A binder at this site faces a mixed chemical problem: greasy helical side chains lie beside hydroxyls, charges and exposed backbone groups, which need hydrogen-bond partners once water is displaced. The target is a HEAT repeat domain-containing protein from Bacillota, and the binder is a nanobody.

Target sequence: MNRDTQIKSILSFVDEHRESTASRIVAAKILGEKNRRVDDEIIKELHAKLPRATHDVIDECFQIIE

Starting nanobody: EVQLVESGGGVVQPGGSLRLSCAASGFTHRIKYMYWYRQAAGIERELIASIFAKDIIVYVDSVKGRFTISRDNSENTMYLQMNSLRAEDTGLYYCAAEEPPDSPGPPPYMYWGQGTLVTVSS

Predicted complex (target, then binder):
Amino acid sequence: MNRDTQIKSILSFVDEHRESTASRIVAAKILGEKNRRVDDEIIKELHAKLPRATHDVIDECFQIIE
Amino acid sequence: EVQLVESGGGVVQPGGSLRLSCAASGFTHRIKYMYWYRQAAGIERELIASIFAKDIIVYVDSVKGRFTISRDNSENTMYLQMNSLRAEDTGLYYCAAEEPPDSPGPPPYMYWGQGTLVTVSS
């Protein structure tokens, strides 16, 4: 699976399941921040930062949601 | 009936160790997302450690290097090994299990134990 497809899957999962603890953890790993409530601001930050994340972070996040 | 039961809490001196257990029962499938939370008096529950299906593990910074989460899938039991305990680790420790959002079955998708008390004092 290519990086773009993994990124799209991660973003969709977090946006669709904002109340999930797994979504909060994924967001925190990508943003390097505390586990925050996933809101519109967090989603916007994820869209900006996830494409620039390391392969290891993307792989781990994808394995969490898979 | 789904049930999570924590054990292993107690009173320990600073620098000491404790091993917490979380026994899960009543699940009809493998538990994919499991967590440890803690709650000190007057504070909201804090997620401290997570373990996911492929043994992907995430800790908060305050416990990294001191706490180790693990599980035994054959016994459906999760553990938290706590070393180098500090006074600020005092609190009620909860295990939790989360069904993936696309799981079959009804809500709730998050299950909690009753908690086990950890007191770190001299």
């Amino acid at each position: 699976m290519n990086r773009d497809t993994q990124i799209k899957s991660i973003l969709s999962f977090v946006d669709e399941h904002r109340e999930s603890t797994a979504s909060r953890i994924v967001a925190a790993k990508i943003l390097g921040e505390k586990n925050r409530r996933v809101d519109d601001e967090i989603i916007k930050e994820l869209h900006a930062k996830l494409p620039r994340a390391t392969h290891d972070v993307i792989d781990e996040c994808f394995q969490i949601i898979e | 009936e789904v049930q999570l039961v924590e054990s292993g809490g107690g009173v320990v001196q600073p620098g000491g160790s404790l091993r917490l257990s979380c026994a899960a029962s009543g699940f009809t499938h493998r538990i994919k997302y499991m967590y440890w939370y803690r709650q000190a008096a007057g504070i909201e529950r804090e997620l401290i450690a997570s373990i996911f299906a492929k043994d992907i593990i995430v800790y908060v910074d305050s416990v990294k290097g001191r706490f180790t989460i693990s599980r035994d899938n054959s016994e459906n039991t999760m553990y938290l090994q706590m070393n180098s305990l500090r006074a600020e680790d005092t609190g009620l420790y909860y295990c939790a299990a989360e069904e993936p959002p696309d799981s079959p079955g009804p809500p709730p998708y998050m299950y909690w134990g009753q908690g086990t008390l950890v007191t770190v004092s001299s």

Numbering runs sequentially along each chain, not by an antibody scheme, and residues are the binder's unless marked as the target's. All structures and effects on binding are computed predictions, not measurements.

## Variant 1

Is binding gained or reduced with S50D and V58N?

Prediction: Greatly reduced against the starting design.

In CDR2, V58 rests against target I25, which S50 only grazes. The variant has no reliable bound arrangement, plausibly because charged and polar groups make poor neighbours for isoleucine.

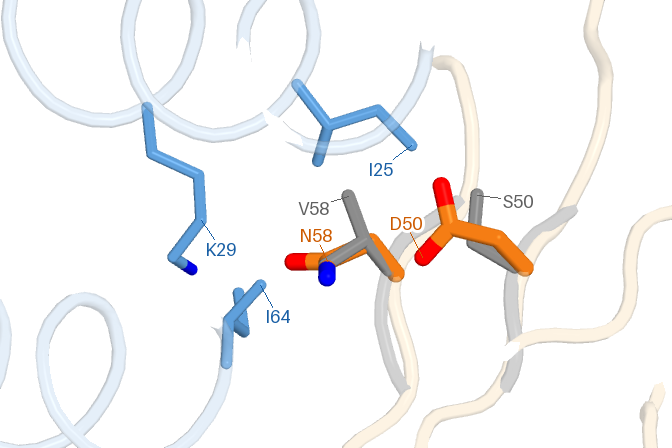
S50D and V58N overlaid on the earlier pose near target I25, K29 and I64, with old side chains gray, new ones orange and target residues blue. These views use one predicted model apiece and draw its polar contacts as dashes; the discussion ignores those that don't recur across predictions.

## Variant 2

How should Y35S with V58L rank against the running best?

Prediction: Far below it.

Y35 in CDR1 covers target T21 and I25 and hydrogen-bonds to the backbone of target A22. Serine lacks that reach, while leucine adds bulk beside target I25. Either could explain why the variant cannot be placed with confidence.

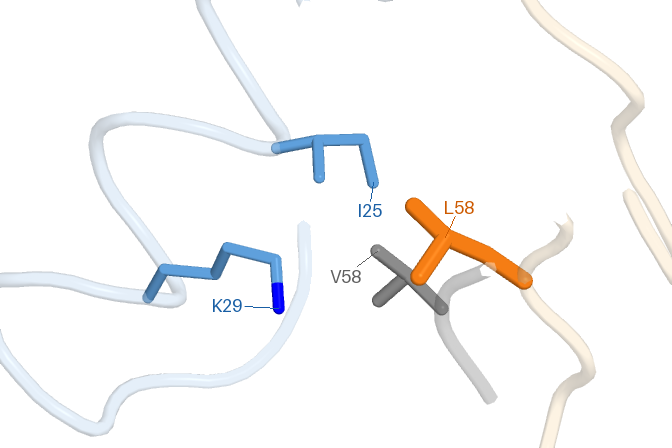
V58L beside target I25 and K29.

## Variant 3

Are Y33F and Y35G a help, a hindrance, or neither?

Prediction: A hindrance.

Y33 in CDR1 touches target A22 and hydrogen-bonds to the backbone of target I64. Phenylalanine lacks the necessary hydroxyl and meets target T21 instead, while G35 makes no lasting contact. E98 gains a hydrogen bond to target T21 but loses those to target S20 and A22. Losing both tyrosines' backbone bonds probably contributes.

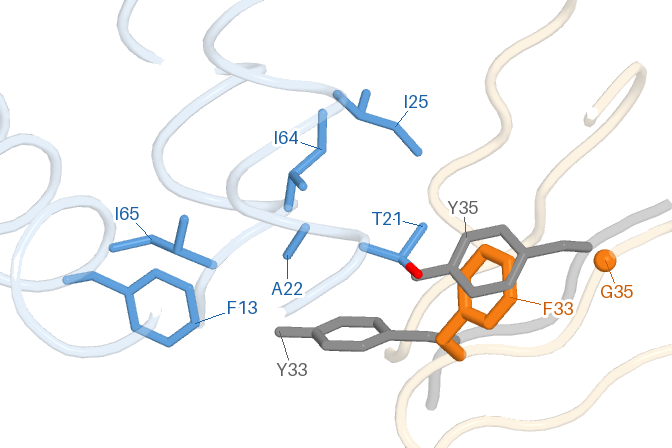
Y33F and Y35G with target T21, A22, I25 and I64.

## Variant 4

Do Y33L and E98M make a better or a worse binder?

Prediction: A much worse binder.

E98 in CDR3 hydrogen-bonds to target S20 and the backbone of target T21 and A22. Methionine cannot replace its carboxylate, nor leucine the Y33 hydroxyl, which may be why no dependable complex emerges.

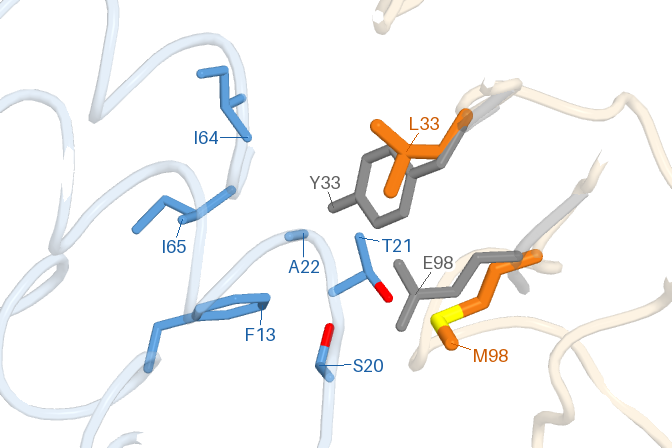
Y33L and E98M on the earlier pose, near target S20, T21, A22 and I64.

## Variant 5

Do Y33D and P101D enhance binding?

Prediction: No, they reduce it sharply.

P101 in CDR3 lies against target F13 and H17, and Y33 against target A22. The new contacts are uncertain, but replacing both rings with carboxylates probably makes these surfaces costly to bury.

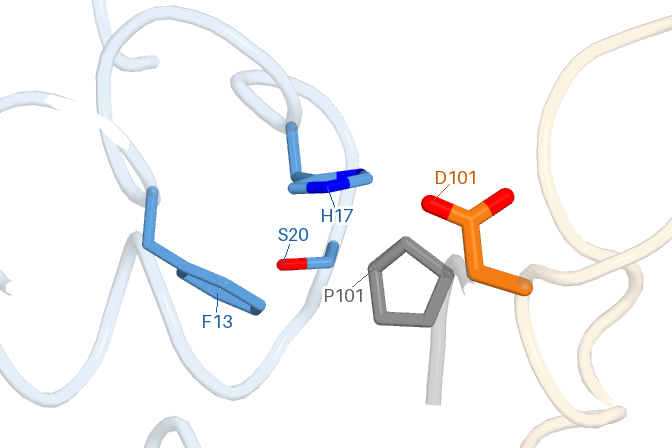
P101D near target F13, H17 and S20.

## Variant 6

How would A53G and P100L change the interaction?

Prediction: They would strengthen it greatly.

P100 in CDR3 has no stable contact, whereas L100 reaches target F13 and H17, whose rings suit a nonpolar partner. Position 53 in CDR2 makes no steady contact before or after.

Elsewhere, K32 gains packing against target I64 and hydrogen bonds to the backbone of target Q63 and I64. K54 loses its salt bridge to target E66, E98 its bond to target S20, and P101 its contact with target F13. Leucine seems the likelier cause of the gain, although glycine's flexibility may contribute. Both substitutions enter the running best.

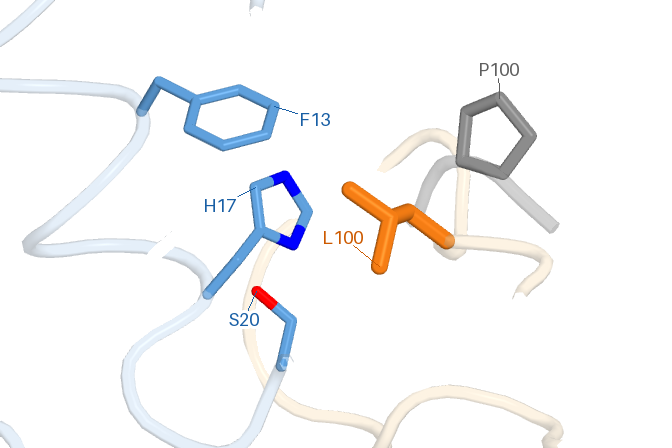
P100L beside target F13, H17 and S20.

## Variant 7

Is binding gained or reduced with E98H and P104H?

Prediction: Greatly reduced.

E98 accepts hydrogen bonds from the backbone of target T21 and A22, and P104 in CDR3 touches target E16. The variant finds no convincing placement, perhaps because histidine cannot reproduce the carboxylate's paired oxygens.

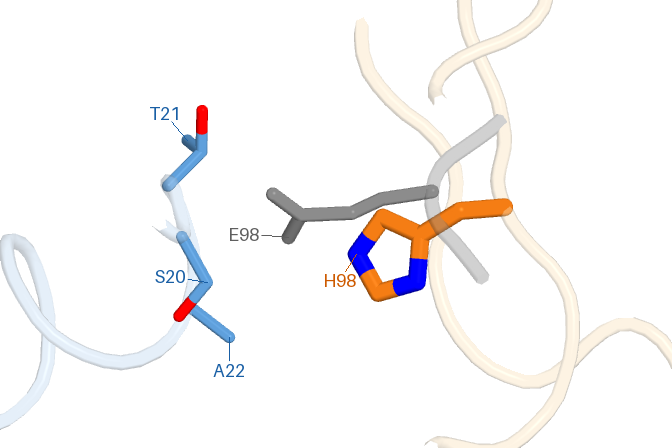
E98H on the earlier pose, near target S20, T21 and A22.

## Variant 8

Where does P101V with P107R rank against the running best?

Prediction: Far below it.

P101 contacts target H17, and P107 only brushes target E19. Such modest contacts do not explain why the docking becomes uncertain. These prolines may help shape CDR3.

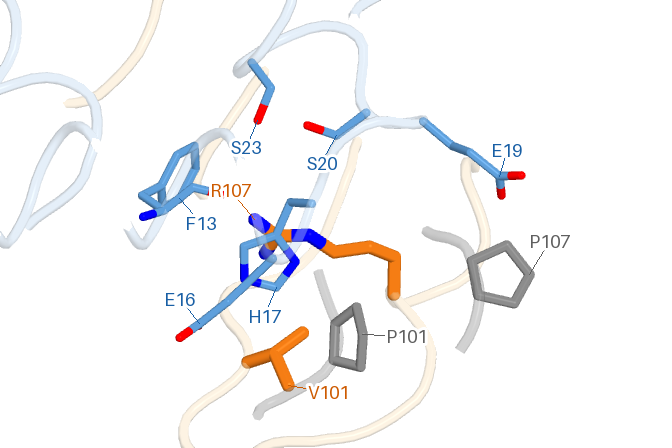
P101V and P107R on the earlier pose, near target F13, H17 and E19.

## Variant 9

Do V58F and L100P help, hinder, or do neither?

Prediction: They hinder severely.

Restoring proline removes the leucine that covers target F13 and H17, while phenylalanine may crowd the spot where V58 meets target I25. No trustworthy structure results, and the two effects cannot be separated.

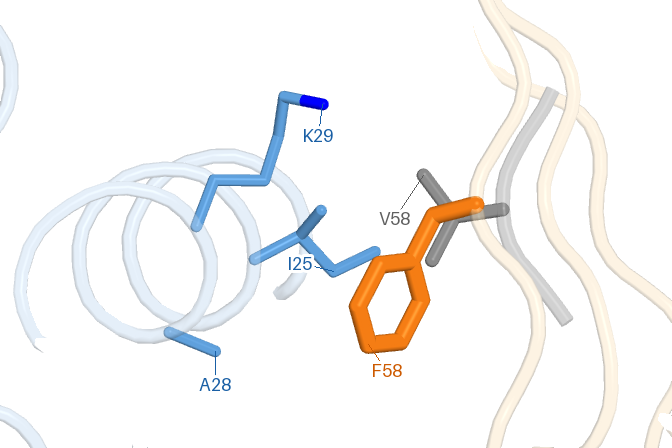
V58F near target I25, A28 and K29.

## Variant 10

Is the binder better or worse with Y33N and Y35D?

Prediction: Worse.

Both tyrosines' bonds to the target backbone disappear. N33 merely skims target T21, while D35 touches and hydrogen-bonds to it but leaves target I25. The binder shifts: framework E46 and the L47 backbone bond to target N35, and K32 loses its bonds to target Q63 and E66. Short polar side chains apparently cannot hold the original arrangement.

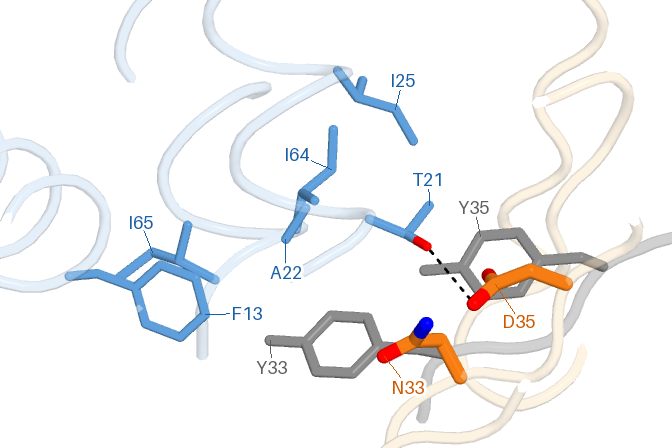
Y33N and Y35D with target T21, A22, I25 and I64.

## Variant 11

Does Y33V with I56L enhance binding?

Prediction: No, it reduces binding greatly.

Y33 contacts target A22 and I64, and I56 in CDR2 meets target E60, Q63 and I64. The variant's position is unresolved. Leucine stays hydrophobic, so losing the tyrosine's ring and hydroxyl is the likelier, though unproven, cause.

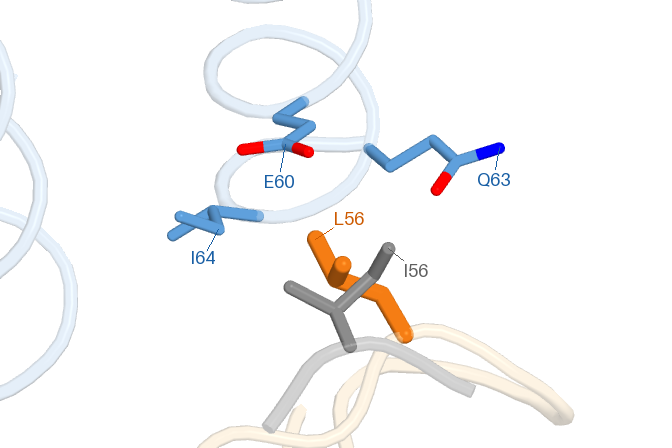
I56L near target E60, Q63 and I64.

## Variant 12

How would E98T and P107H change the interaction?

Prediction: They would weaken it greatly.

No reliable complex forms in the model. Threonine is polar but probably too short to reach the backbone of target T21 and A22 as E98 does. Replacing P107, at the fringe by target E19, may also loosen CDR3.

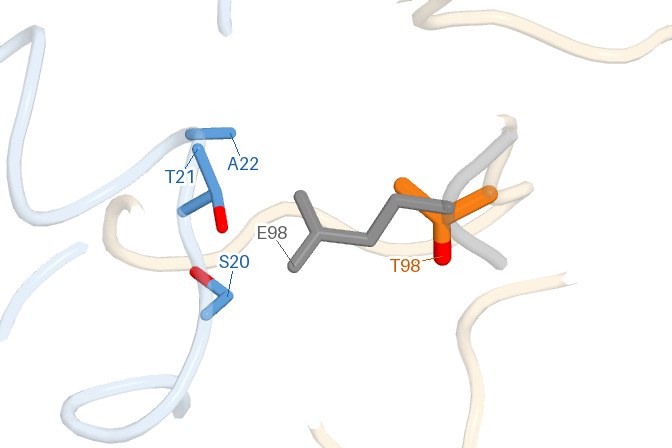
E98T on the earlier pose, near target S20, T21 and A22.

## Variant 13

Is binding gained or reduced with Y33F and E98A?

Prediction: Sharply reduced.

The ring at 33 survives, but the groups that bond to the backbone of target I64, T21 and A22 are gone. The binder has no clear placement, suggesting that the ring cannot make up for them.

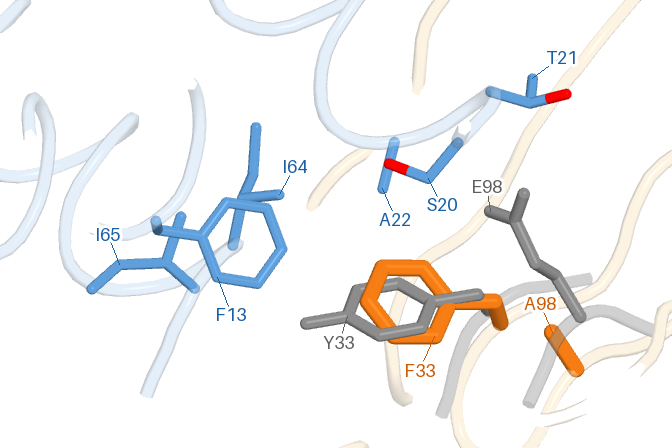
Y33F and E98A on the earlier pose, near target T21, A22 and I64.

## Variant 14

How should Y35H with L100F rank against the running best?

Prediction: Far below it.

The new contacts cannot be assigned. Histidine may fall short of Y35's bond to target A22, and phenylalanine may fit target F13 and H17 less easily than leucine.

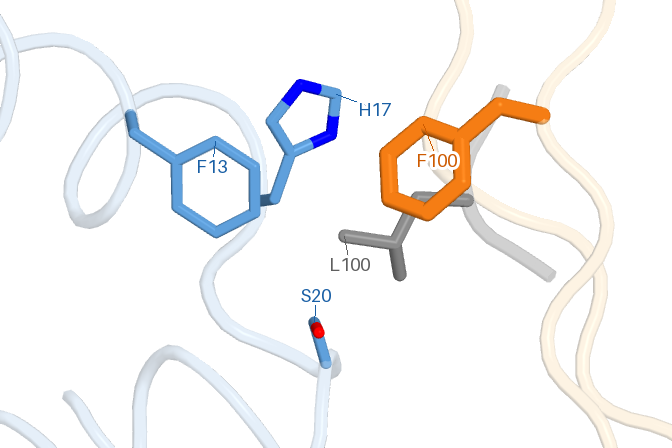
L100F beside target F13, H17 and S20.

## Variant 15

Are F52L and I56T a help, a hindrance, or neither?

Prediction: A help.

In CDR2, L52 keeps phenylalanine's contacts with target I25 and I64 but leaves target A22. T56 retains target I64 and gives up target E60 and Q63. K32 also loses its contacts with target Q63 and I64.

These losses do not explain the gain, though smaller side chains may seat more comfortably. Both substitutions are carried forward.

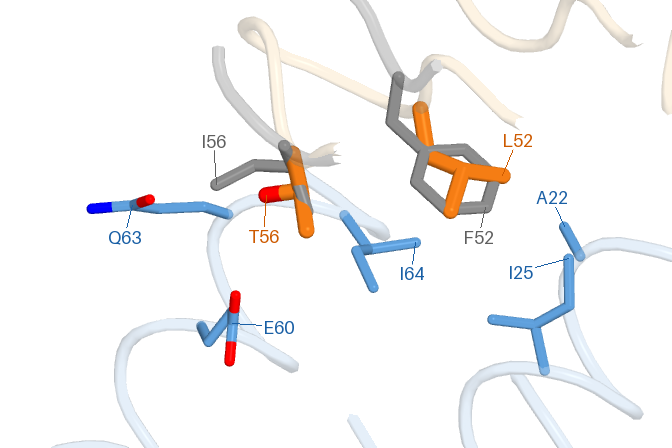
F52L and I56T with target A22, I25, E60, Q63 and I64.

## Variant 16

Do P101L and P104K make a better or a worse binder?

Prediction: Neither; it stays comparable.

Proline and leucine at 101 both just graze target H17, and K104 drops proline's contact with target E16. These contacts appear peripheral, and proline is evidently not essential at either position here. The running best is unchanged.

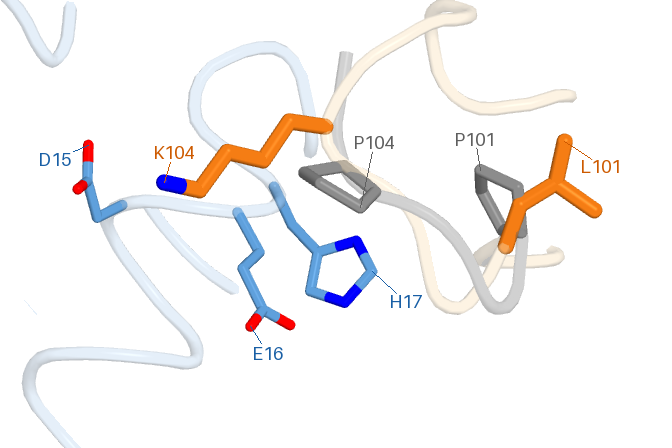
P101L and P104K near target D15, E16 and H17.

## What the predictions favor

The best design overall carries F52L, A53G, I56T and P100L. It is predicted to bind far better than the start, with a confidently modelled interface.

Final sequence: EVQLVESGGGVVQPGGSLRLSCAASGFTHRIKYMYWYRQAAGIERELIASILGKDTIVYVDSVKGRFTISRDNSENTMYLQMNSLRAEDTGLYYCAAEELPDSPGPPPYMYWGQGTLVTVSS

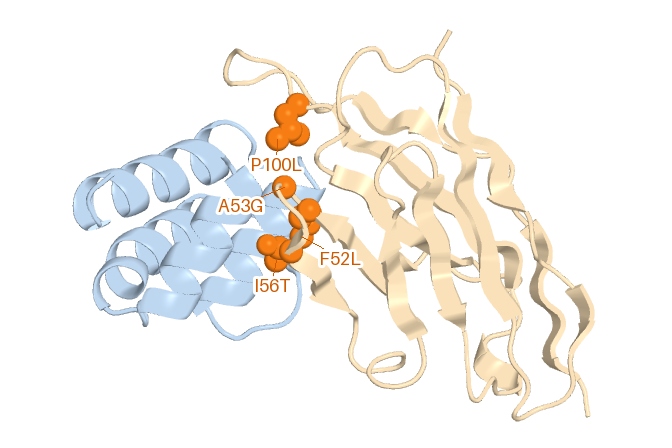
The final complex, with the target pale blue, the binder pale orange and side chains that differ from the start as orange spheres.

The predictions favor a binder that hydrogen-bonds to the target's backbone while covering the nonpolar surface nearby. That means tyrosines at 33 and 35, reaching target I64 and A22 respectively, and glutamate at 98 for target T21 and A22. Every variant altering these positions fares worse, though each changes two residues at once.

Around this core, they favor leucine at 100 against target F13 and H17, alongside glycine at 53. Moderately sized side chains suit the patch at target I25 and I64: leucine at 52, threonine at 56 and valine at 58. Positions 101 and 104 tolerate some change.

The changes to avoid, on these predictions, are shortening the core side chains or removing their hydrogen-bonding groups. More tentatively, avoid polar or bulkier residues at 58 and replacements for P107, all seen only alongside another substitution.